The target is the lichenan-specific phosphotransferase enzyme IIB component from Bacillota, part of a bacterial sugar-uptake system. The binder is a nanobody of 118 residues, and both chains are numbered sequentially from their first residue, so the numbers do not follow an antibody scheme.

Target sequence: MIKIMLACSAGMSTSLLVTKMQEAAKEKGVECEIWAISEVNLQSEIEKCDVLLLGPQVRYILSKAKDLAAPHGIPVEVINMMDYGRCNGKAVLERALELKK

Starting nanobody: QVQLVEYGGGSVQAGGYLRLSCVASGSTFIFFWLGWYRQAPGKERELVASILSDGSSDYADSVKGRFTISRDNAKNTVYLQMNSLKPEDTAVYYCAAIAEDDAEYKYWGQGTQVTVSS

Structure prediction before any mutation:
Amino acid sequence: MIKIMLACSAGMSTSLLVTKMQEAAKEKGVECEIWAISEVNLQSEIEKCDVLLLGPQVRYILSKAKDLAAPHGIPVEVINMMDYGRCNGKAVLERALELKK
Amino acid sequence: QVQLVEYGGGSVQAGGYLRLSCVASGSTFIFFWLGWYRQAPGKERELVASILSDGSSDYADSVKGRFTISRDNAKNTVYLQMNSLKPEDTAVYYCAAIAEDDAEYKYWGQGTQVTVSS
């Protein structure tokens, strides 16, 4: 079971992207837990995931997020803005799985 | 009420250029994400360019190096400069926007026709 956490701004919802990622995981036969949080909760939630993806709106926290994730060996990456705009859950999921390898 | 209106479509010969604009009205918010889609007859609508509020932009491989997206936040306008046009660029072009306060909802324009003849 791979645990993938998305962080976004407090005023944004990513529930559709999460849903599409979950659909892609079922199609690939991969057991994943996928959820989103507000970036303001990142420090308290970071230990719960294996991979952290940042929404493009919060890209400015990438360095801080990597610092928080480093003690736990958690890879961090900003979601590609074209995949975000397309709501391409398959591409976003595939990238997250690559990062965990 | 937010409305997006595209301008600048038309007919050109292959190798030509066009500049599209999309004006947003009915909102004082700066859109976090703006994009240009196109839909050719019998094809799915595809995202060709997108731009974030900080000016960061990216493109589909099919248009990289030929198209440039830009925005003027003071005018609530997004532009698409299309150079080196090809017949396969023929499509209805739509602008789309995502507001900072509702990432699940995408606003759409009504579209503008671009026709590139050989």

All structures and outcomes here are computed, not measured: they are what a structure prediction model expects, and real binding may differ.

The starting design sits on a target surface made of two loop regions, around Ser9 to Ser15 and Pro56 to Arg59, and the stretch from Asn80 to Arg86. This surface is mostly oily, with Met12, Pro56, Met81, Met82 and Tyr84 exposed, but Arg59 adds a positive charge. In the binder's CDR1, Phe32 lies against Met12, Pro56, Gln57 and Tyr84, while Trp33 covers Gly85. In CDR2, Leu52 rests on Pro56 and Met81, Ser56 hydrogen-bonds to Arg59, and Asp58 sits over Met81 and Met82. In CDR3, Glu104 hydrogen-bonds to Ser13 and Ser15, and Lys106 reaches the backbone of Gly85. Framework residues Tyr37 and Leu47 complete the contact near Gly85. This design is the first template.

The S57T mutant is expected to be a far weaker binder than the template. Binder Ser57, in CDR2, only brushes target Met81, and the model gives no reliable placement for Thr57. The change adds one methyl group and keeps the hydroxyl, so the contacts do not explain so large a drop. The template stays as it is.

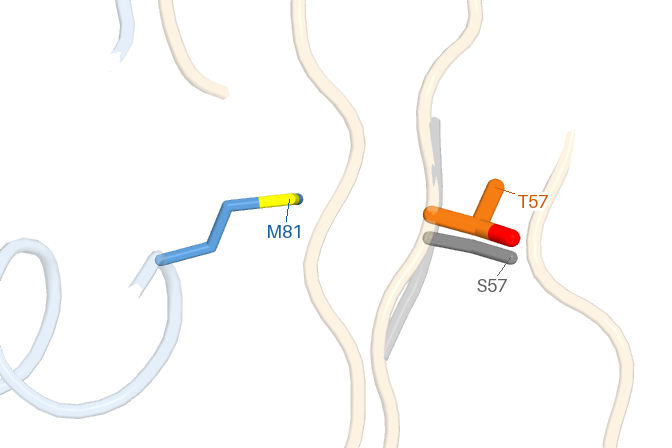
S57T in close-up, with the old serine in gray, the new threonine in orange and target Met81 in blue. Here and below, any dashes link polar atoms that lie close in one sampled model; a bond that most other predictions lack is treated as absent in the text.

With L52N, the mutant scores far below the template. Leu52 is the oily CDR2 side chain resting on target Pro56 and Met81. Asn52 is polar and has no dependable modelled position. A likely reason is that an amide is a poor substitute for a hydrocarbon side chain against these two nonpolar residues. Leu52 is retained.

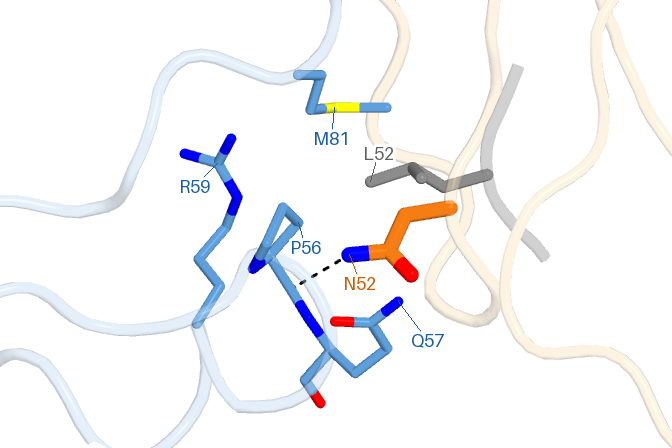
L52N in close-up, with target Pro56, Gln57, Arg59 and Met81.

The S50A/I98M mutant is expected to be a much stronger binder than the template. In CDR2, Ser50 has only marginal contact with target Met81 and Met82, whereas Ala50 settles against Met81. In CDR3, Ile98 has no lasting contact, whereas Met98 lies on Tyr84. Asp58 also gains a hydrogen bond to Asn80. Both changes add nonpolar contact to an oily surface, which plausibly helps, but they are made together and their shares cannot be separated. Both are carried into the new template.

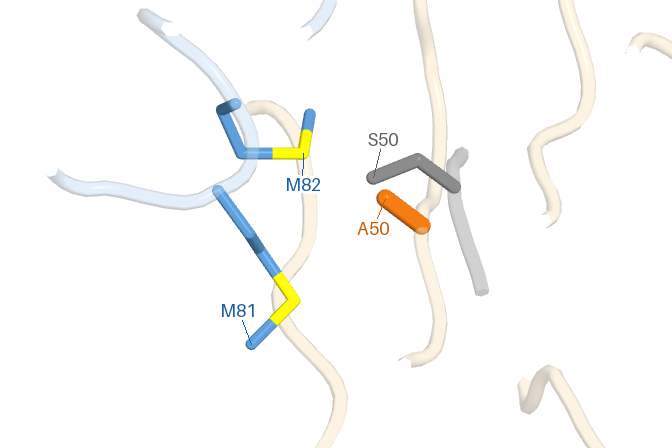
S50A in close-up, with target Met81 and Met82.

A50E/I51P/L52D/Y59F, four changes in and around CDR2, is predicted to be severely damaging. In the template, Ala50 touches target Met81, and Leu52 covers Pro56, Arg59 and Met81; Ile51 and Tyr59 make only glancing contact with Met81 and Met82. None of the four replacements has a trustworthy modelled position. Placing two acids where small or oily side chains meet methionine is a reasonable suspect, though the mutant does not show which change does the harm. None is kept.

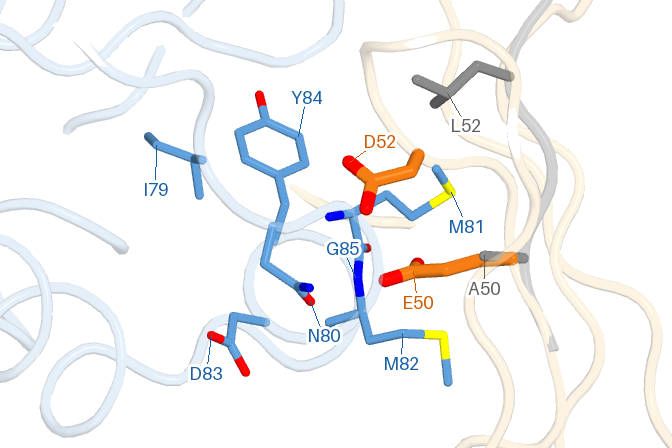
L52D and A50E in close-up, the variant laid onto the earlier design's pose, with target residues including Met81, Met82 and Tyr84.

The S56D mutant is predicted to be tolerated, scoring about level with the template. Ser56, in CDR2, hydrogen-bonds to target Arg59. Asp56 instead forms a salt bridge with Arg59 and lies against both it and Met81. The opposite charges suit each other, but the new pairing replaces an existing polar contact, which may be why there is no clear gain. Ser56 remains in the template.

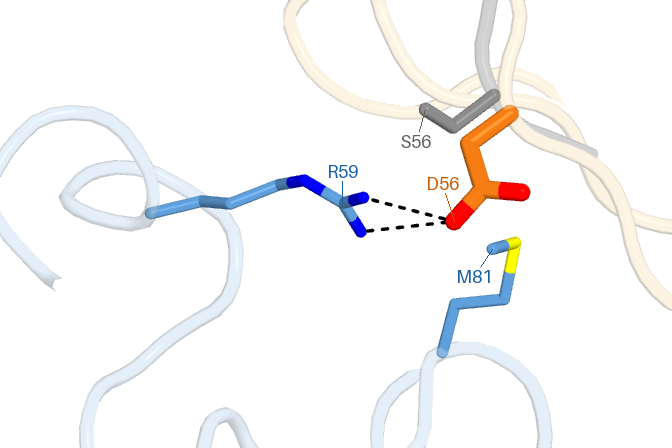
S56D in close-up, with target Arg59 and Met81.

For L52M/Y59H/E100P/E104V, predicted affinity is far lower than the template's. Met52 still covers target Pro56 and Met81 but loses Arg59, and His59 touches Met82 as lightly as Tyr59 did. In CDR3, Pro100 gains a backbone hydrogen bond to Ser9. Glu104, however, gives up hydrogen bonds to Ser15 and the backbone of Leu16, and Val104 merely rests on Ser13. Losing those polar links is the clearest visible cost, since valine's side chain cannot form them, but the four changes are not separated. The template is unchanged.

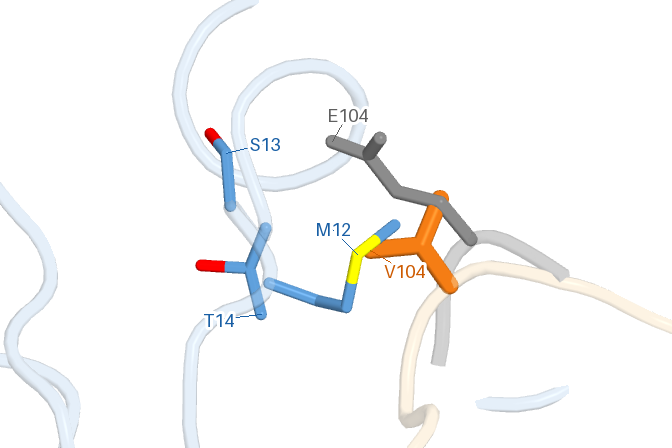
E104V in close-up, the old binder laid onto the new pose, with target Met12, Ser13 and Thr14.

F29L/W33F/S53D/A103P scores above the template, a plain improvement. In CDR1, position 29 touches nothing before or after, while Phe33 keeps the contact with target Gly85 but loses Trp33's hydrogen bond to the backbone of Met81. In CDR2, Asp53 forms a salt bridge with Arg59 where Ser53 had no steady contact. In CDR3, Pro103 rests on Tyr84 and Cys87, where Ala103 only grazed the target. Hydrogen bonds from Ser56, Asp58 and Glu104 disappear. The new charge pair and nonpolar contact may outweigh these losses, though no single change can claim the gain. All four enter the template.

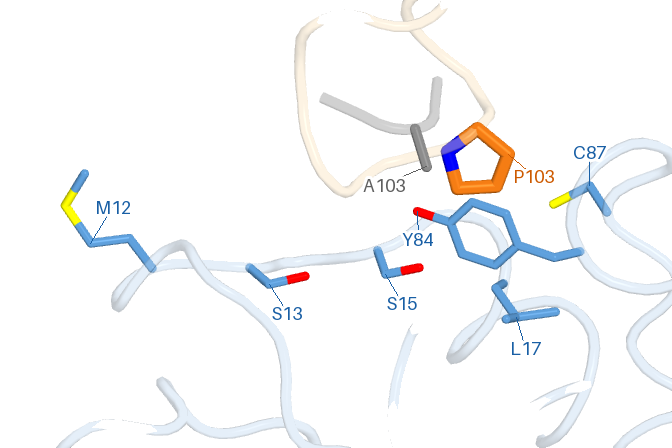
A103P in close-up, with target residues including Met12, Leu17, Tyr84 and Cys87.

The I30T/S56Q mutant is predicted to be neutral, about equal to the template. Residue 30, in CDR1, has no steady target contact as either isoleucine or threonine. In CDR2, Ser56 now only skims target Met81, and Gln56 skims Met81 and Arg59. With so little contact made or lost, a flat result is unsurprising. Neither change is adopted.

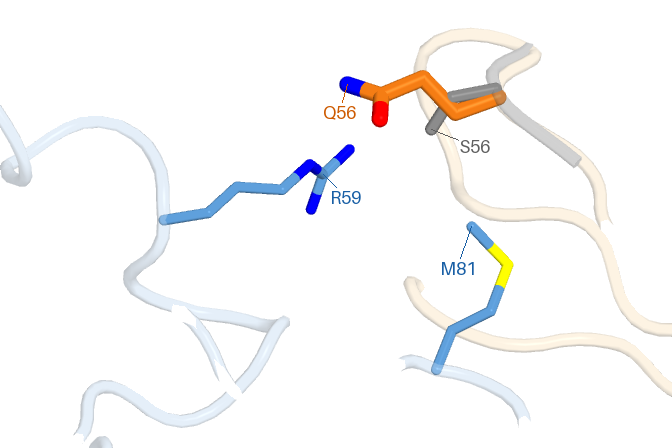
S56Q in close-up, with target Arg59 and Met81.

A50L/D101E is expected to be a far weaker binder than the template. In CDR2, Leu50 spreads over target Met81 and Met82, gaining oily contact. In CDR3, Asp101 had rested on Cys8 and Gln57 and hydrogen-bonded to Tyr84 and the backbone of Ser9; Glu101 barely meets Ala10. Phe32 also leaves Tyr84, and Asp58 leaves Met81. Glutamate keeps the charge but is longer, so size may be at fault at position 101, as it may be at position 50. The pair cannot settle it, and the template keeps Ala50 and Asp101.

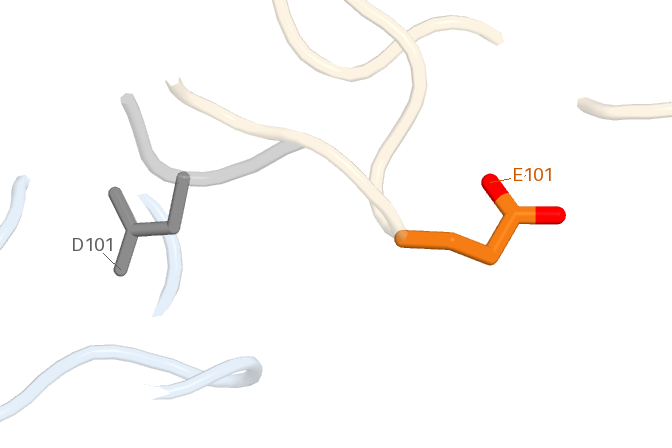
D101E in close-up, the old binder laid onto the new pose, with no target residue near enough to be drawn.

L52F/D53L/A99S/E100K is predicted to be highly damaging. In CDR2, Phe52 still covers target Pro56 and Met81 and adds Gln57, but drops Arg59; Leu53 has no steady contact, so Asp53's salt bridge with Arg59 is gone. In CDR3, Ser99 and Lys100 make only passing contact. Phe32 gains Met12, while Ala50 loses Met81. Loss of the charge pairing is a plausible contributor, but four changes are mixed here. The template stands.

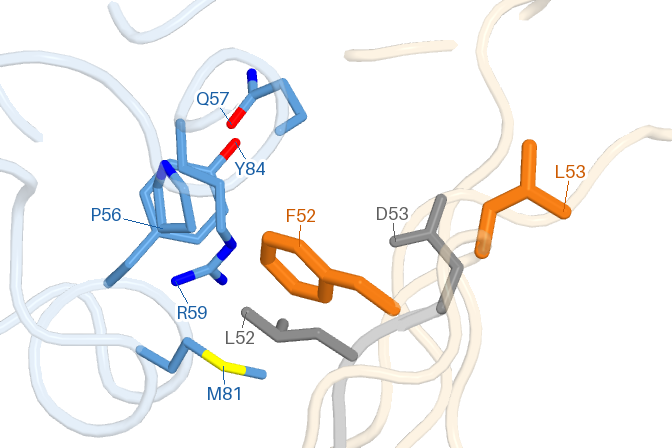
L52F and D53L in close-up, with target residues including Pro56, Arg59, Met81 and Tyr84.

With F32L/D53G, predicted affinity falls far below the template's. In CDR1, Phe32 lies on target Gln57 and Tyr84; Leu32 keeps only Gln57. In CDR2, Gly53 has no side chain to pair with Arg59, and neighboring Leu52 also loses its contact there. The mutant therefore gives up an aromatic contact and a charge pair at once, and either loss could matter. Phe32 and Asp53 stay.

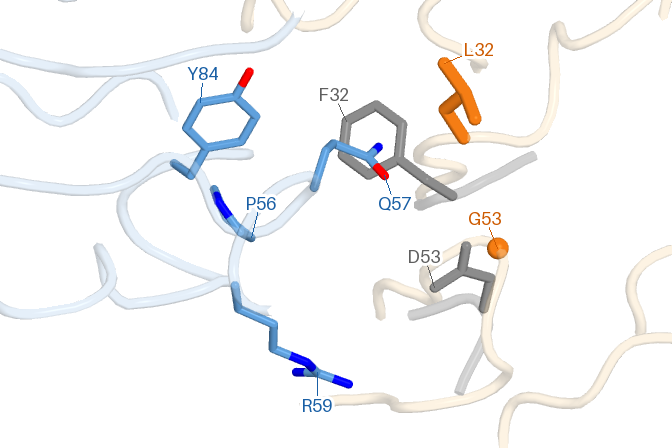
F32L and D53G in close-up, with target Pro56, Gln57, Arg59 and Tyr84.

The A50D mutant scores far below the template. This CDR2 change is made alone, so the predicted loss belongs to it. Ala50 rests on target Met81, while Asp50 has no reliable modelled position. The simplest inference is that a charged group is poorly suited to a spot facing a nonpolar methionine. Ala50 is retained.

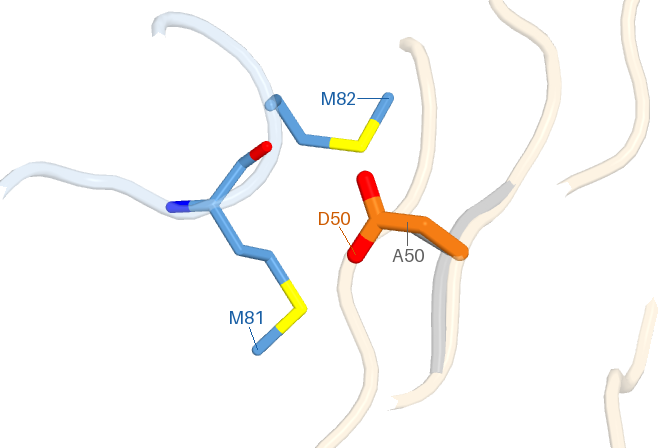
A50D in close-up, the variant laid onto the earlier design's pose, with target Met81 and Met82.

A50V/D54Y/M98T/D101M is expected to bind far more weakly than the template. In CDR2, Val50 covers target Met81 and Met82, but Tyr54 merely brushes Gln57 where Asp54 had a salt bridge with Arg59. In CDR3, Thr98 loses Met98's contact with Tyr84. Met101 rests on Cys8, Met12 and Tyr84 and makes a backbone hydrogen bond to Tyr84, but Asp101's side-chain hydrogen bonds are gone. Asp53 also loses its salt bridge with Arg59. The missing charge pairs are a likely part of the cost, which cannot be assigned to one change. The template is not altered.

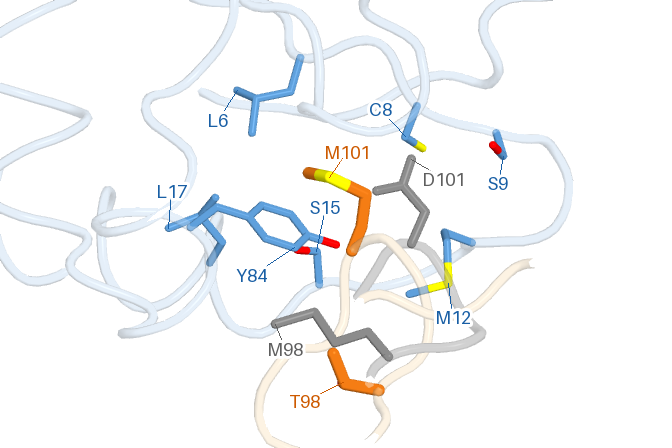
D101M and M98T in close-up, with target residues including Cys8, Ser9, Met12 and Tyr84.

The Y59I/M98H mutant is predicted to be a weaker binder than the template, a plain rather than a large loss. In CDR2, Ile59 touches target Met82 as faintly as Tyr59 did. In CDR3, His98 still lies on Tyr84, and Phe33 even gains Met81. The contacts therefore do not account for the drop; the more polar histidine may suit this oily patch less well than methionine, but the loss of Tyr59 could also contribute. Neither change is carried forward.

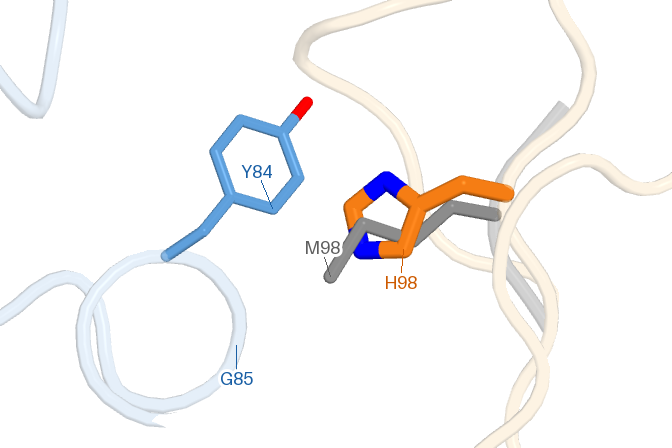
M98H in close-up, with target Tyr84 and Gly85.

S56Y/D58S, both in CDR2, is predicted to be strongly damaging. Tyr56 gains real contact with target Arg59 and Met81, and Ser58 still rests on Met81 and Met82 as Asp58 did. Nearby, though, Ala50 leaves Met81, Leu52 leaves Arg59, and Asp53 loses its salt bridge. The larger tyrosine may disturb its neighbors, while Ser58 lacks aspartate's charge; the two effects cannot be told apart. The template keeps Ser56 and Asp58.

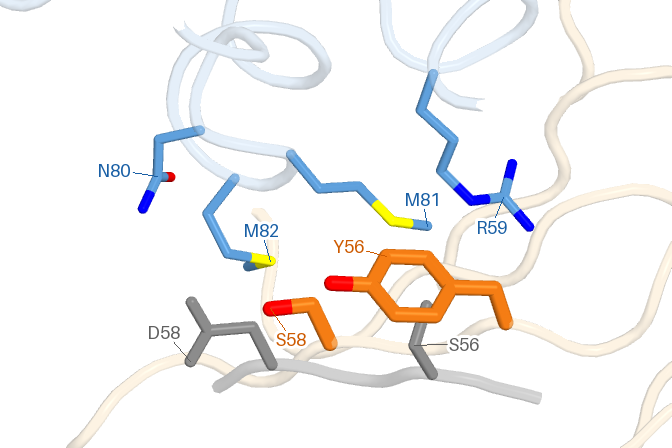
D58S and S56Y in close-up, with target Arg59, Asn80, Met81 and Met82.

E100T scores above the template, a plain gain that belongs to this single change. In CDR3, Glu100 only grazes target Gln57, while Thr100 makes a backbone hydrogen bond to Ser9. Around it, Pro103 gains contact with Gln57 and a backbone hydrogen bond to Tyr84, and Glu104 now rests on Ser15. Since the new bond comes from the backbone, threonine's side chain does not make it directly; replacing a charged side chain with a smaller neutral one may let the loop sit closer. Thr100 joins the template.

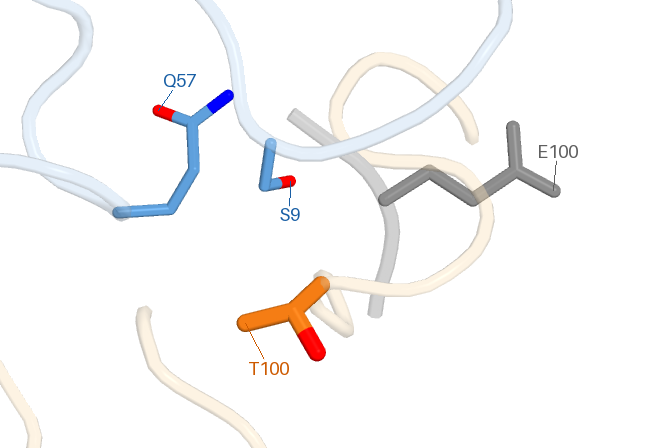
E100T in close-up, the old binder laid onto the new pose, with target Ser9 and Gln57.

The L52V/S57T mutant is expected to be a far weaker binder than the template. Both changes are in CDR2. Val52 holds target Met81 but loses Pro56 and Arg59, consistent with its shorter side chain, while Thr57 brushes Met81 just as Ser57 did. In CDR3, the backbone hydrogen bonds from Thr100 and Pro103 vanish, as does Glu104's contact with Ser15. The combined loss cannot be pinned on either change. Leu52 and Ser57 stay.

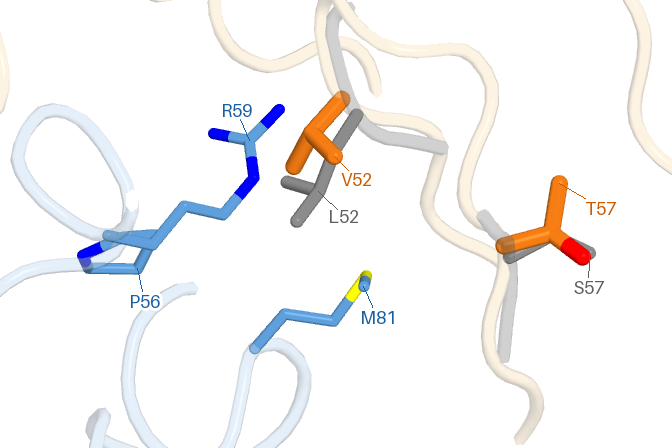
L52V and S57T in close-up, with target Pro56, Arg59 and Met81.

For D54S/D58I, predicted affinity is far lower than the template's. Asp54, in CDR2, lies against target Arg59 and forms a salt bridge with it, while Asp58 covers Met81 and Met82. Neither Ser54 nor Ile58 has a dependable modelled position. Removing two acids, one of them paired with Arg59, plausibly weakens the attraction, but the changes are not tested apart. Both aspartates remain.

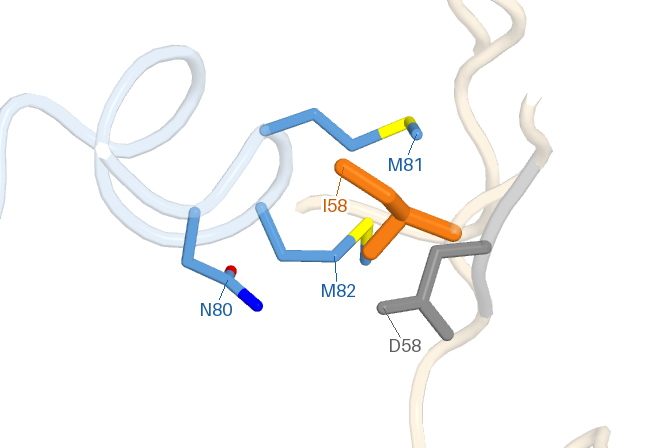
D58I in close-up, the variant laid onto the earlier design's pose, with target Asn80, Met81 and Met82.

The best design is therefore the template that gained Thr100. Relative to the start it carries F29L/W33F/S50A/S53D/I98M/E100T/A103P, and it is predicted to be a much stronger binder, with a confidently modelled interface.

Final nanobody: QVQLVEYGGGSVQAGGYLRLSCVASGSTLIFFFLGWYRQAPGKERELVAAILDDGSSDYADSVKGRFTISRDNAKNTVYLQMNSLKPEDTAVYYCAAMATDDPEYKYWGQGTQVTVSS

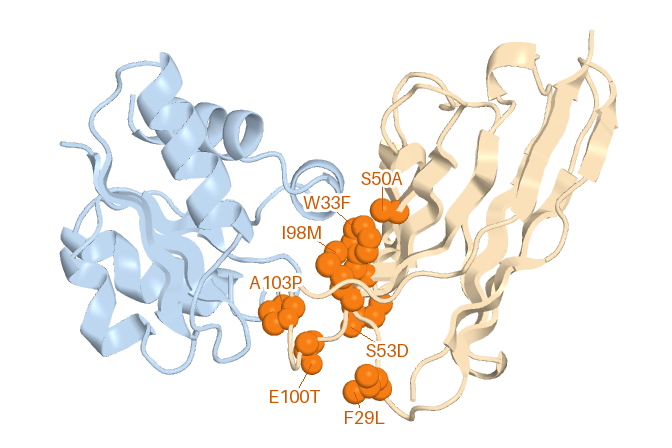
The whole final complex, target in pale blue and binder in pale orange, with side chains that differ from the start shown as orange spheres.

For this target, the predictions favor a binder that matches an oily surface with nonpolar side chains and meets Arg59 with acids. Position 50 calls for something small and nonpolar: alanine arrives in a favorable pair, aspartate alone is very damaging, and glutamate, leucine and valine all appear in poor combinations. Leucine is the safest choice at 52, where asparagine fails alone and aspartate, methionine, phenylalanine and valine fail in company. Phe32 is worth keeping for its contact with Pro56, Gln57 and Tyr84, though its only replacement is tested alongside the loss of Asp53.

Aspartates at 53 and 54 both pair with Arg59, and every mutant that removes either scores far lower, always with other changes present. Asp58 also looks worth keeping, with the same doubt. More charge is not automatically better, since S56D brings no gain; position 56 tolerates aspartate and, alongside I30T, glutamine. Ser57 is best left alone, even though its contacts do not say why.

In CDR3, methionine at 98 is favored against Tyr84, with threonine and histidine both found in weaker mutants. Threonine at 100 has the clearest support, while proline and lysine there occur only in poor combinations; proline's version also has the backbone bond to Ser9, so that bond alone does not secure a good result. Pro103 belongs to a favorable group but is not isolated. Glu104 is best kept for its polar contacts with Ser15 and the backbone of Leu16 and Leu17, and Lys106 for its link to the backbone of Gly85, although Lys106 is never varied. Above all, avoid acids at 50 and polar replacements at 52, and be wary of trading away the acids that face Arg59.